The surface this binder covers is mostly helical, and it runs from an aspartate and a short loop across a hydrophobic patch of valine, proline, methionine and alanine. It belongs to Caspase-1-A from Percomorphaceae, of which the sequence may represent one domain.

Target sequence: MAATLMENRTRFVDRCSKEVINQLLDDLLLDGIINDGEKESILEENNSRADKARNLIDVVRMKGDVPSMALINHLQQRDPMLHALLLGL

The binder is a nanobody, numbered sequentially along the chain rather than by an antibody scheme.

Starting sequence: EVQLVESGGGLVQAGGSLRLSCAASGSISGARILGWYRQAPGKQRVVVASILMGGTLLYSNSVKGRFTISRDNAKNTVYLQMNSLKPEDTAVYYCWLKDSDDNNYWGQGTQVTVSS

Here is the predicted structure of the unmutated complex.
């Protein structure tokens, strides 16, 4: 699953909306995948939507397969079209 | 600091079922992630199923609909119910816990062998 995120990083960065980024960050916080500091870093240390998306996917994929599965799982709910695109569906 | 001990593995015919247990030496109620990994001979250890802090359950595509992960906080135990077993499920199954401080703990593993 981390490899799936790496292979599809550009698609995620190009297409993930600001609203979905915020929803995914909240989902991952509730999961315990990220903490408050990591969420704040992604939102406040990145000026553009694309940079926020880039940092989000990189933080998650570098945490390993379970965090990567969680992101993919949440994306299915939050943006089913983007989810289908990332999985080649 | 936390010790994990798996049990319930064994030899089973394809189509059969097994229930794995993972007993923890301490409380699991505060764990950030609970899960099961498996390692087939000559392969890398891969995730099977996880319980996340908010209660979300994750399954690899290869086990969805066949395996069920659960927990019993009173017994400090994590379970993996494995139904409709296939020869490709043959592996050593490892219990995994990530605690509130992000420390990872692994059990020593239990062998599951599924014969055709």
């Amino acid at each position: 699953m981390a490899a799936t995120l790496m292979e599809n990083r550009t698609r995620f960065v190009d297409r993930c909306s600001k609203e979905v980024i915020n929803q995914l960050l909240d989902d991952l916080l509730l999961d315990g995948i990220i903490n408050d500091g990591e969420k704040e870093s992604i939102l406040e240390e990145n000026n553009s939507r694309a940079d926020k998306a880039r940092n989000l996917i990189d933080v998650v994929r570098m945490k390993g397969d379970v965090p990567s599965m969680a992101l993919i799982n949440h994306l299915q709910q939050r943006d089913p079209m983007l989810h289908a695109l990332l999985l080649g569906l | 600091e936390v010790q994990l001990v798996e049990s319930g593995g064994g030899l089973v015919q394809a189509g059969g079922s097994l229930r794995l247990s993972c007993a923890a030496s301490g409380s699991i109620s505060g764990a950030r992630i609970l899960g099961w990994y498996r390692q087939a001979p000559g392969k890398q250890r891969v995730v099977v199923a996880s319980i996340l802090m908010g209660g979300t359950l994750l399954y690899s595509n290869s086990v969805k609909g066949r395996f069920t992960i659960s927990r019993d906080n009173a017994k400090n135990t994590v379970y993996l119910q494995m139904n409709s077993l296939k020869p490709e499920d043959t592996a050593v199954y490892y219990c995994w816990l990530k605690d509130s401080d992000d420390n990872n703990y692994w059990g020593q593993g239990t062998q599951v062998t599924v014969s055709s």

Every structure and binding effect here is computed, not measured. Each mutant is built on, and compared with, the best design so far, called the parent sequence.

We begin with methionine in place of the binder's Ser50, a CDR2 residue resting against target Val66. Binding is predicted to be severely impaired. No reliable bound arrangement emerges, perhaps because the space beside Val66 cannot hold a long side chain.

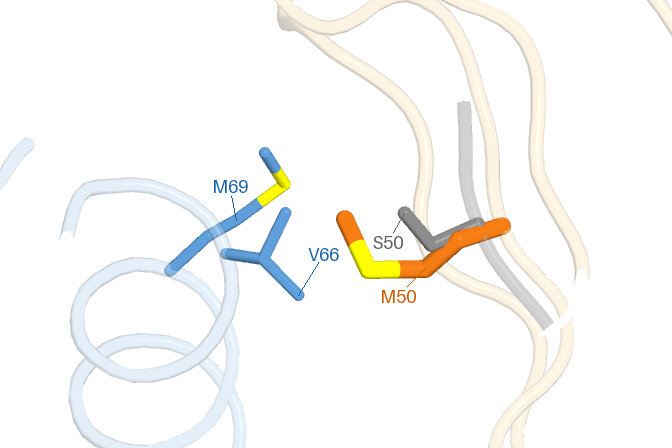
Methionine in place of Ser50 near target Val66 and Met69, with the old side chain gray, the new one orange and target residues blue. Here and below, any dashes link polar atoms that lie close in one sampled model; the text goes by what most predictions agree on, which may be fewer bonds.

Next comes phenylalanine in place of Leu52, which lies in CDR2 against target Asp31. This mutant is expected to be an inferior binder. Its placement on the target is uncertain, and a rigid ring may fit less well than branched leucine.

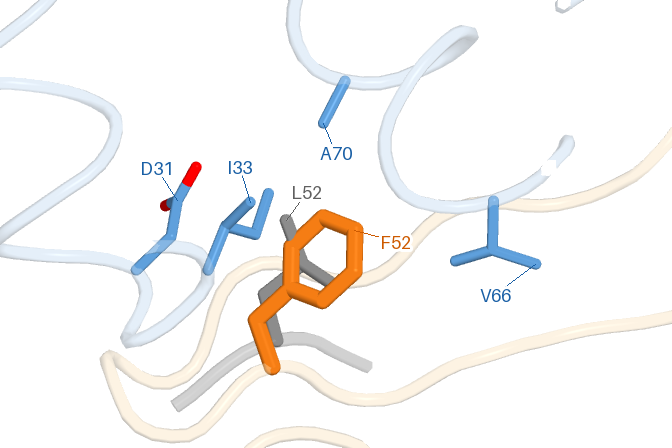
Phenylalanine in place of Leu52, with target Asp31, Ile33, Val66 and Ala70.

Consider arginine in place of Met53, a CDR2 residue that contacts target Gly32 and shares a backbone-to-backbone hydrogen bond with target Asp31. Predicted affinity stays about level with the parent sequence. The Gly32 contact goes but the hydrogen bond survives, suggesting that the backbone matters most here. Methionine stays.

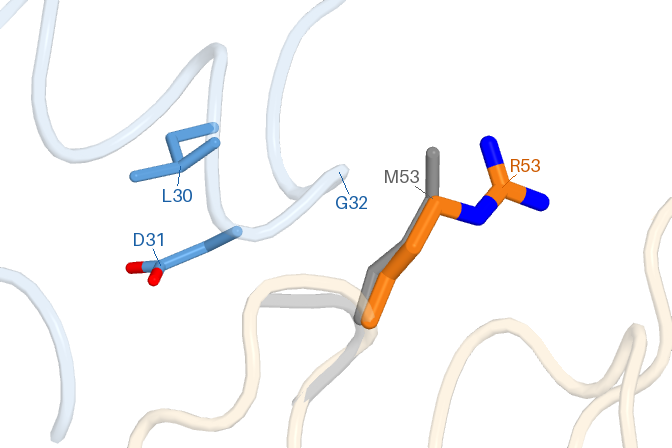
Arginine in place of Met53, with target Leu30, Asp31 and Gly32.

In CDR1 we put lysine in place of Arg32, which hydrogen-bonds to the backbone of target Gly32. The change is predicted to benefit binding, and this mutant becomes the parent sequence. Lysine keeps the positive charge but only grazes target Asp31 and Gly32, so the contacts do not explain the gain.

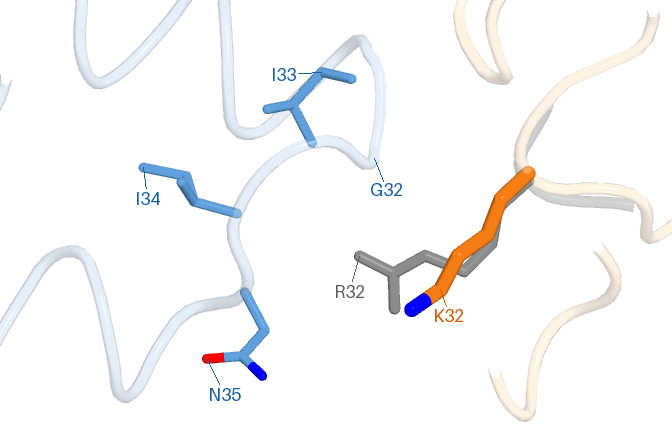
Lysine in place of Arg32, with target Gly32, Ile33, Ile34 and Asn35.

Now take asparagine in place of Gly54, whose backbone in CDR2 hydrogen-bonds to that of target Leu30, together with threonine in place of Asp99, a CDR3 residue without steady target contact. Modelled binding is much worse. Asn54 touches Leu30 and Asp31 and hydrogen-bonds to the latter, while Thr99 makes no lasting contact. However, binder Met53 loses its backbone bond and its Gly32 contact, and binder Leu52 leaves target Ile33. The loop may have shifted, though we cannot say which change is responsible.

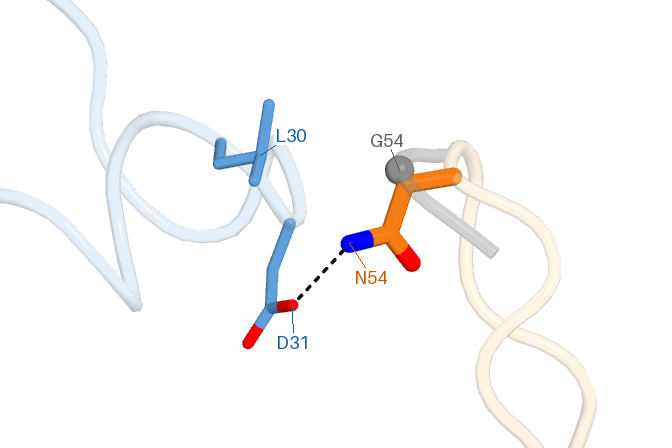
Asparagine in place of Gly54, with target Leu30 and Asp31.

The next mutant has tyrosine in place of the binder's Ile33, which meets target Val66 from CDR1, and phenylalanine in place of Met53, the partner of target Asp31 and Gly32. Computed binding is greatly impaired. The tyrosine reaches target Ile33 and Val66, but the phenylalanine only brushes Asp31, without the backbone bond. Either ring could be displacing CDR2.

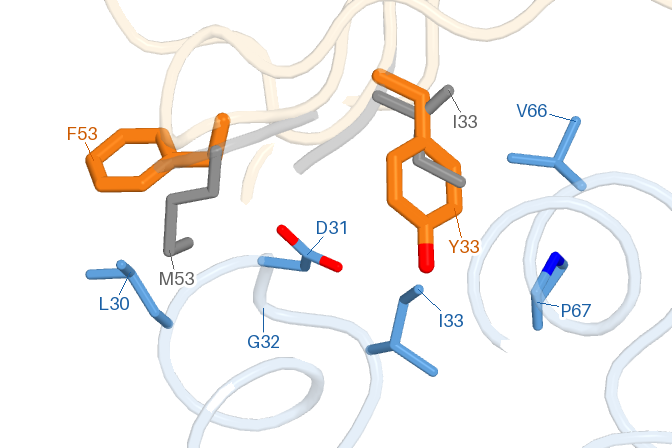
Tyrosine in place of binder Ile33 and phenylalanine in place of Met53, with target Leu30, Asp31, Gly32, Ile33, Val66 and Pro67.

Asparagine in place of Gly54, the backbone partner of target Leu30, now comes with methionine in place of Leu58, a CDR2 residue lying on target Met69, Ala70 and Asn73. The result is predicted to be a superior binder, and both changes enter the parent sequence.

Asn54 contacts Leu30 and Asp31, hydrogen-bonding to the backbone of the first and also to the second. Met58 keeps Met69 and Ala70, and binder Lys32 settles against target Gly32 and Ile33, bonding to the Ile33 backbone. Binder Thr56 gives up its hydrogen bond to Asp31, and binder Val47 and Leu52 lose target Met69 and Ile33 respectively. The new polar contacts plausibly outweigh these losses, but neither change is isolated. Evidently asparagine at 54 is not harmful in every setting.

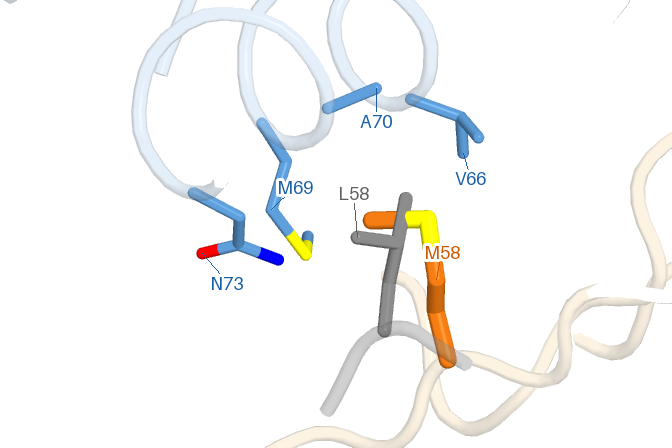
Methionine in place of Leu58, with target Val66, Met69, Ala70 and Asn73.

We next pair threonine in place of Ser50, beside target Val66, with asparagine in place of Asp102, a CDR3 residue that forms a salt bridge with target Lys63 and sits near the like-charged Glu38. Predicted affinity sinks far below the parent sequence, and no dependable complex is found. Crowding at Val66, loss of the bridging charge, or both could be the cause.

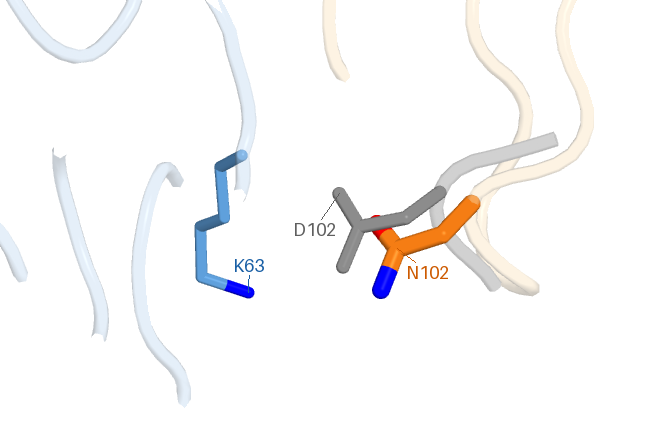
Asparagine in place of Asp102 near target Lys63, with the mutant overlaid on the parent's pose.

Arginine in place of Met53 returns on the current parent sequence, where methionine still contacts target Gly32 and bonds to the Asp31 backbone. This time the change is predicted to be detrimental. Arginine merely skims both residues and the backbone bond disappears, which may explain the difference from the earlier mutant that kept it.

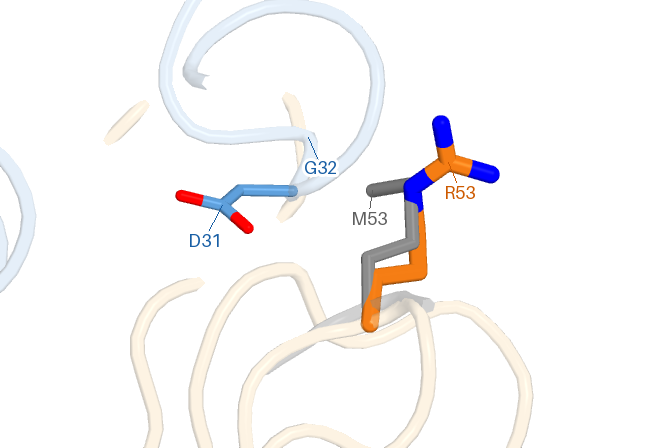
Arginine in place of Met53, with target Asp31 and Gly32.

Now consider proline in place of the binder's Ile33, which by this stage rests on target Val66 and Pro67. Modelled binding is far worse, with no convincing docked position. Proline offers less hydrophobic reach and constrains the backbone, so it may distort CDR1.

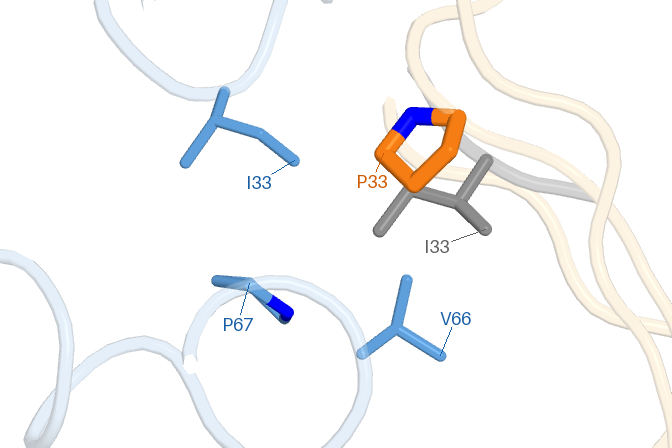
Proline in place of binder Ile33, with target Ile33, Val66 and Pro67.

The following mutant restores two starting residues, with arginine in place of Lys32 and glycine in place of Asn54. The lysine lies on target Gly32 and Ile33, near the like-charged Lys63, and the asparagine bonds to target Leu30 and Asp31. Predicted binding is sharply impaired, and the binder finds no settled position. Met58 is still present, so it apparently cannot sustain the gains without at least one of these two residues.

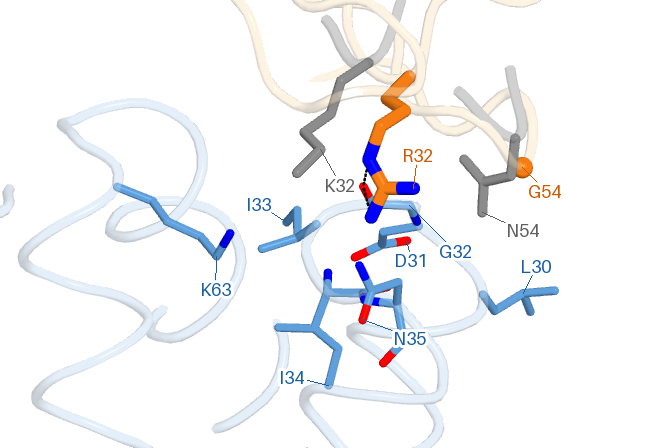
Arginine in place of Lys32 and glycine in place of Asn54, with target Leu30, Asp31, Gly32, Ile33, Ile34, Asn35 and Lys63.

Take leucine in place of Lys32, which bonds to the backbone of target Ile33, along with valine in place of Asp102, the salt-bridge partner of target Lys63. We expect a much inferior binder from the computation, which yields no trustworthy complex. Neither hydrocarbon side chain can hydrogen-bond or pair charges, though their separate costs are unknown.

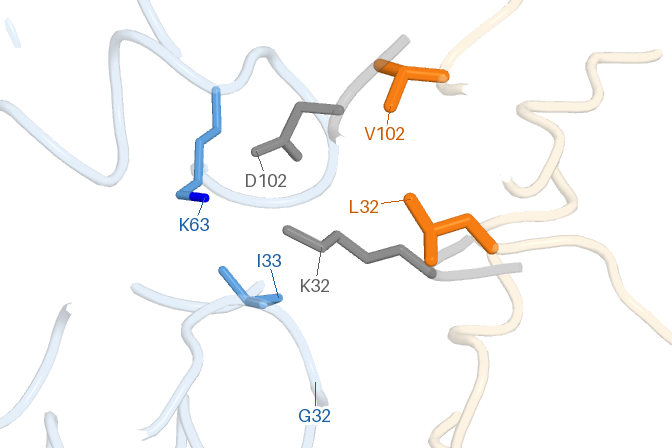
Leucine in place of Lys32 and valine in place of Asp102, with target Gly32, Ile33 and Lys63.

Back in CDR2 we put leucine in place of Thr56, now only in light contact with target Asp31. Predicted affinity falls well below the parent sequence, and the bound geometry is unresolved. So faint a contact hardly explains the drop, although a larger nonpolar group may sit badly beside a carboxylate.

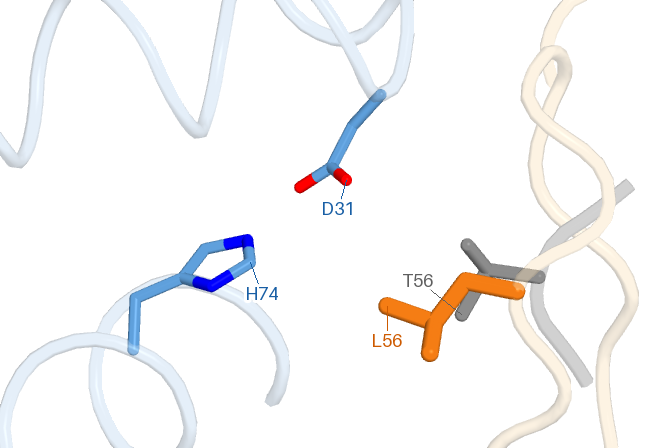
Leucine in place of Thr56, with target Asp31 and His74.

Next is tyrosine in place of Leu52, which still leans on target Asp31. The change is predicted to be strongly detrimental, leaving no credible binding mode. As with phenylalanine, the ring is probably too bulky for this position.

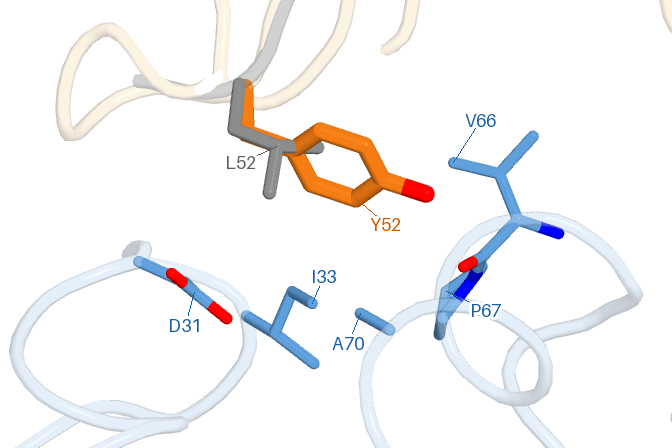
Tyrosine in place of Leu52, overlaid on the parent's pose, with target Asp31, Ile33, Val66, Pro67 and Ala70.

Arginine in place of Met53 is now combined with glycine in place of Asn54, altering neighbours that together hold target Leu30, Asp31 and Gly32. Computed binding is much worse, and the complex is poorly defined. Arginine alone costs less on this parent sequence, which suggests that removing the asparagine side chain adds to the damage.

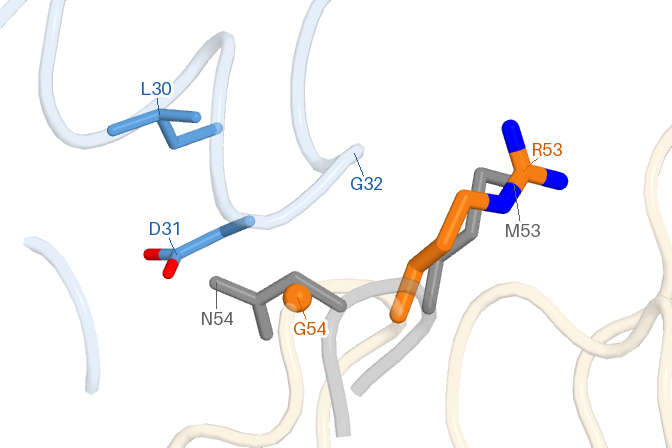
Arginine in place of Met53 and glycine in place of Asn54, with target Leu30, Asp31 and Gly32.

In CDR3 we put aspartate in place of Asn103 and aspartate in place of Asn104, neither of which steadily touches the target. Binding is predicted to improve, and this mutant becomes the parent sequence. The aspartates make no steady contact either, so any explanation, such as longer-range electrostatics or a change in loop shape, is conjecture.

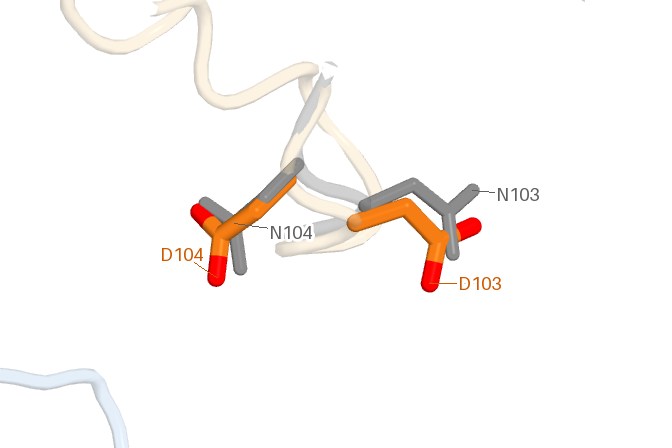
Aspartate in place of both Asn103 and Asn104, with no target residue close enough to be drawn.

This last mutant is the best overall, carrying Lys32, Asn54, Met58, Asp103 and Asp104. It is predicted to bind far better than the starting design, with moderate confidence in the modelled interface.

Final sequence: EVQLVESGGGLVQAGGSLRLSCAASGSISGAKILGWYRQAPGKQRVVVASILMNGTLMYSNSVKGRFTISRDNAKNTVYLQMNSLKPEDTAVYYCWLKDSDDDDYWGQGTQVTVSS

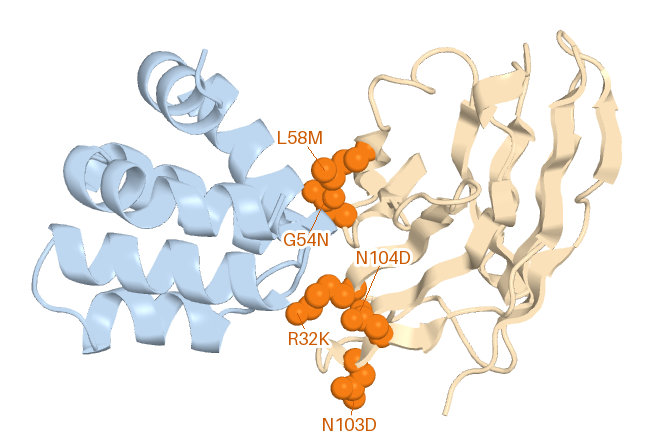
The final complex, with the target pale blue, the binder pale orange and side chains that differ from the start as orange spheres.

What does this target want? The predictions favor hydrogen bonds along its stretch from Leu30 to Ile33, supplied by the binder's Lys32, Asn54 and the backbone of Met53, with Leu52 alongside. They favor a close, mostly hydrophobic fit around target Val66 from binder Ile33, Val47, Trp96 and the small Ser50, while Met58 covers target Met69 and Ala70. Target Lys63 takes a salt bridge from binder Asp102 and a backbone hydrogen bond from binder Lys98, though neither is tested alone, and the aspartate pair at binder 103 and 104 is favored without direct contact.

On the binder, the predictions argue against a long side chain at 50, aromatic rings at 52, proline at 33, leucine at 56, and changes that cost position 53 its backbone bond to the target.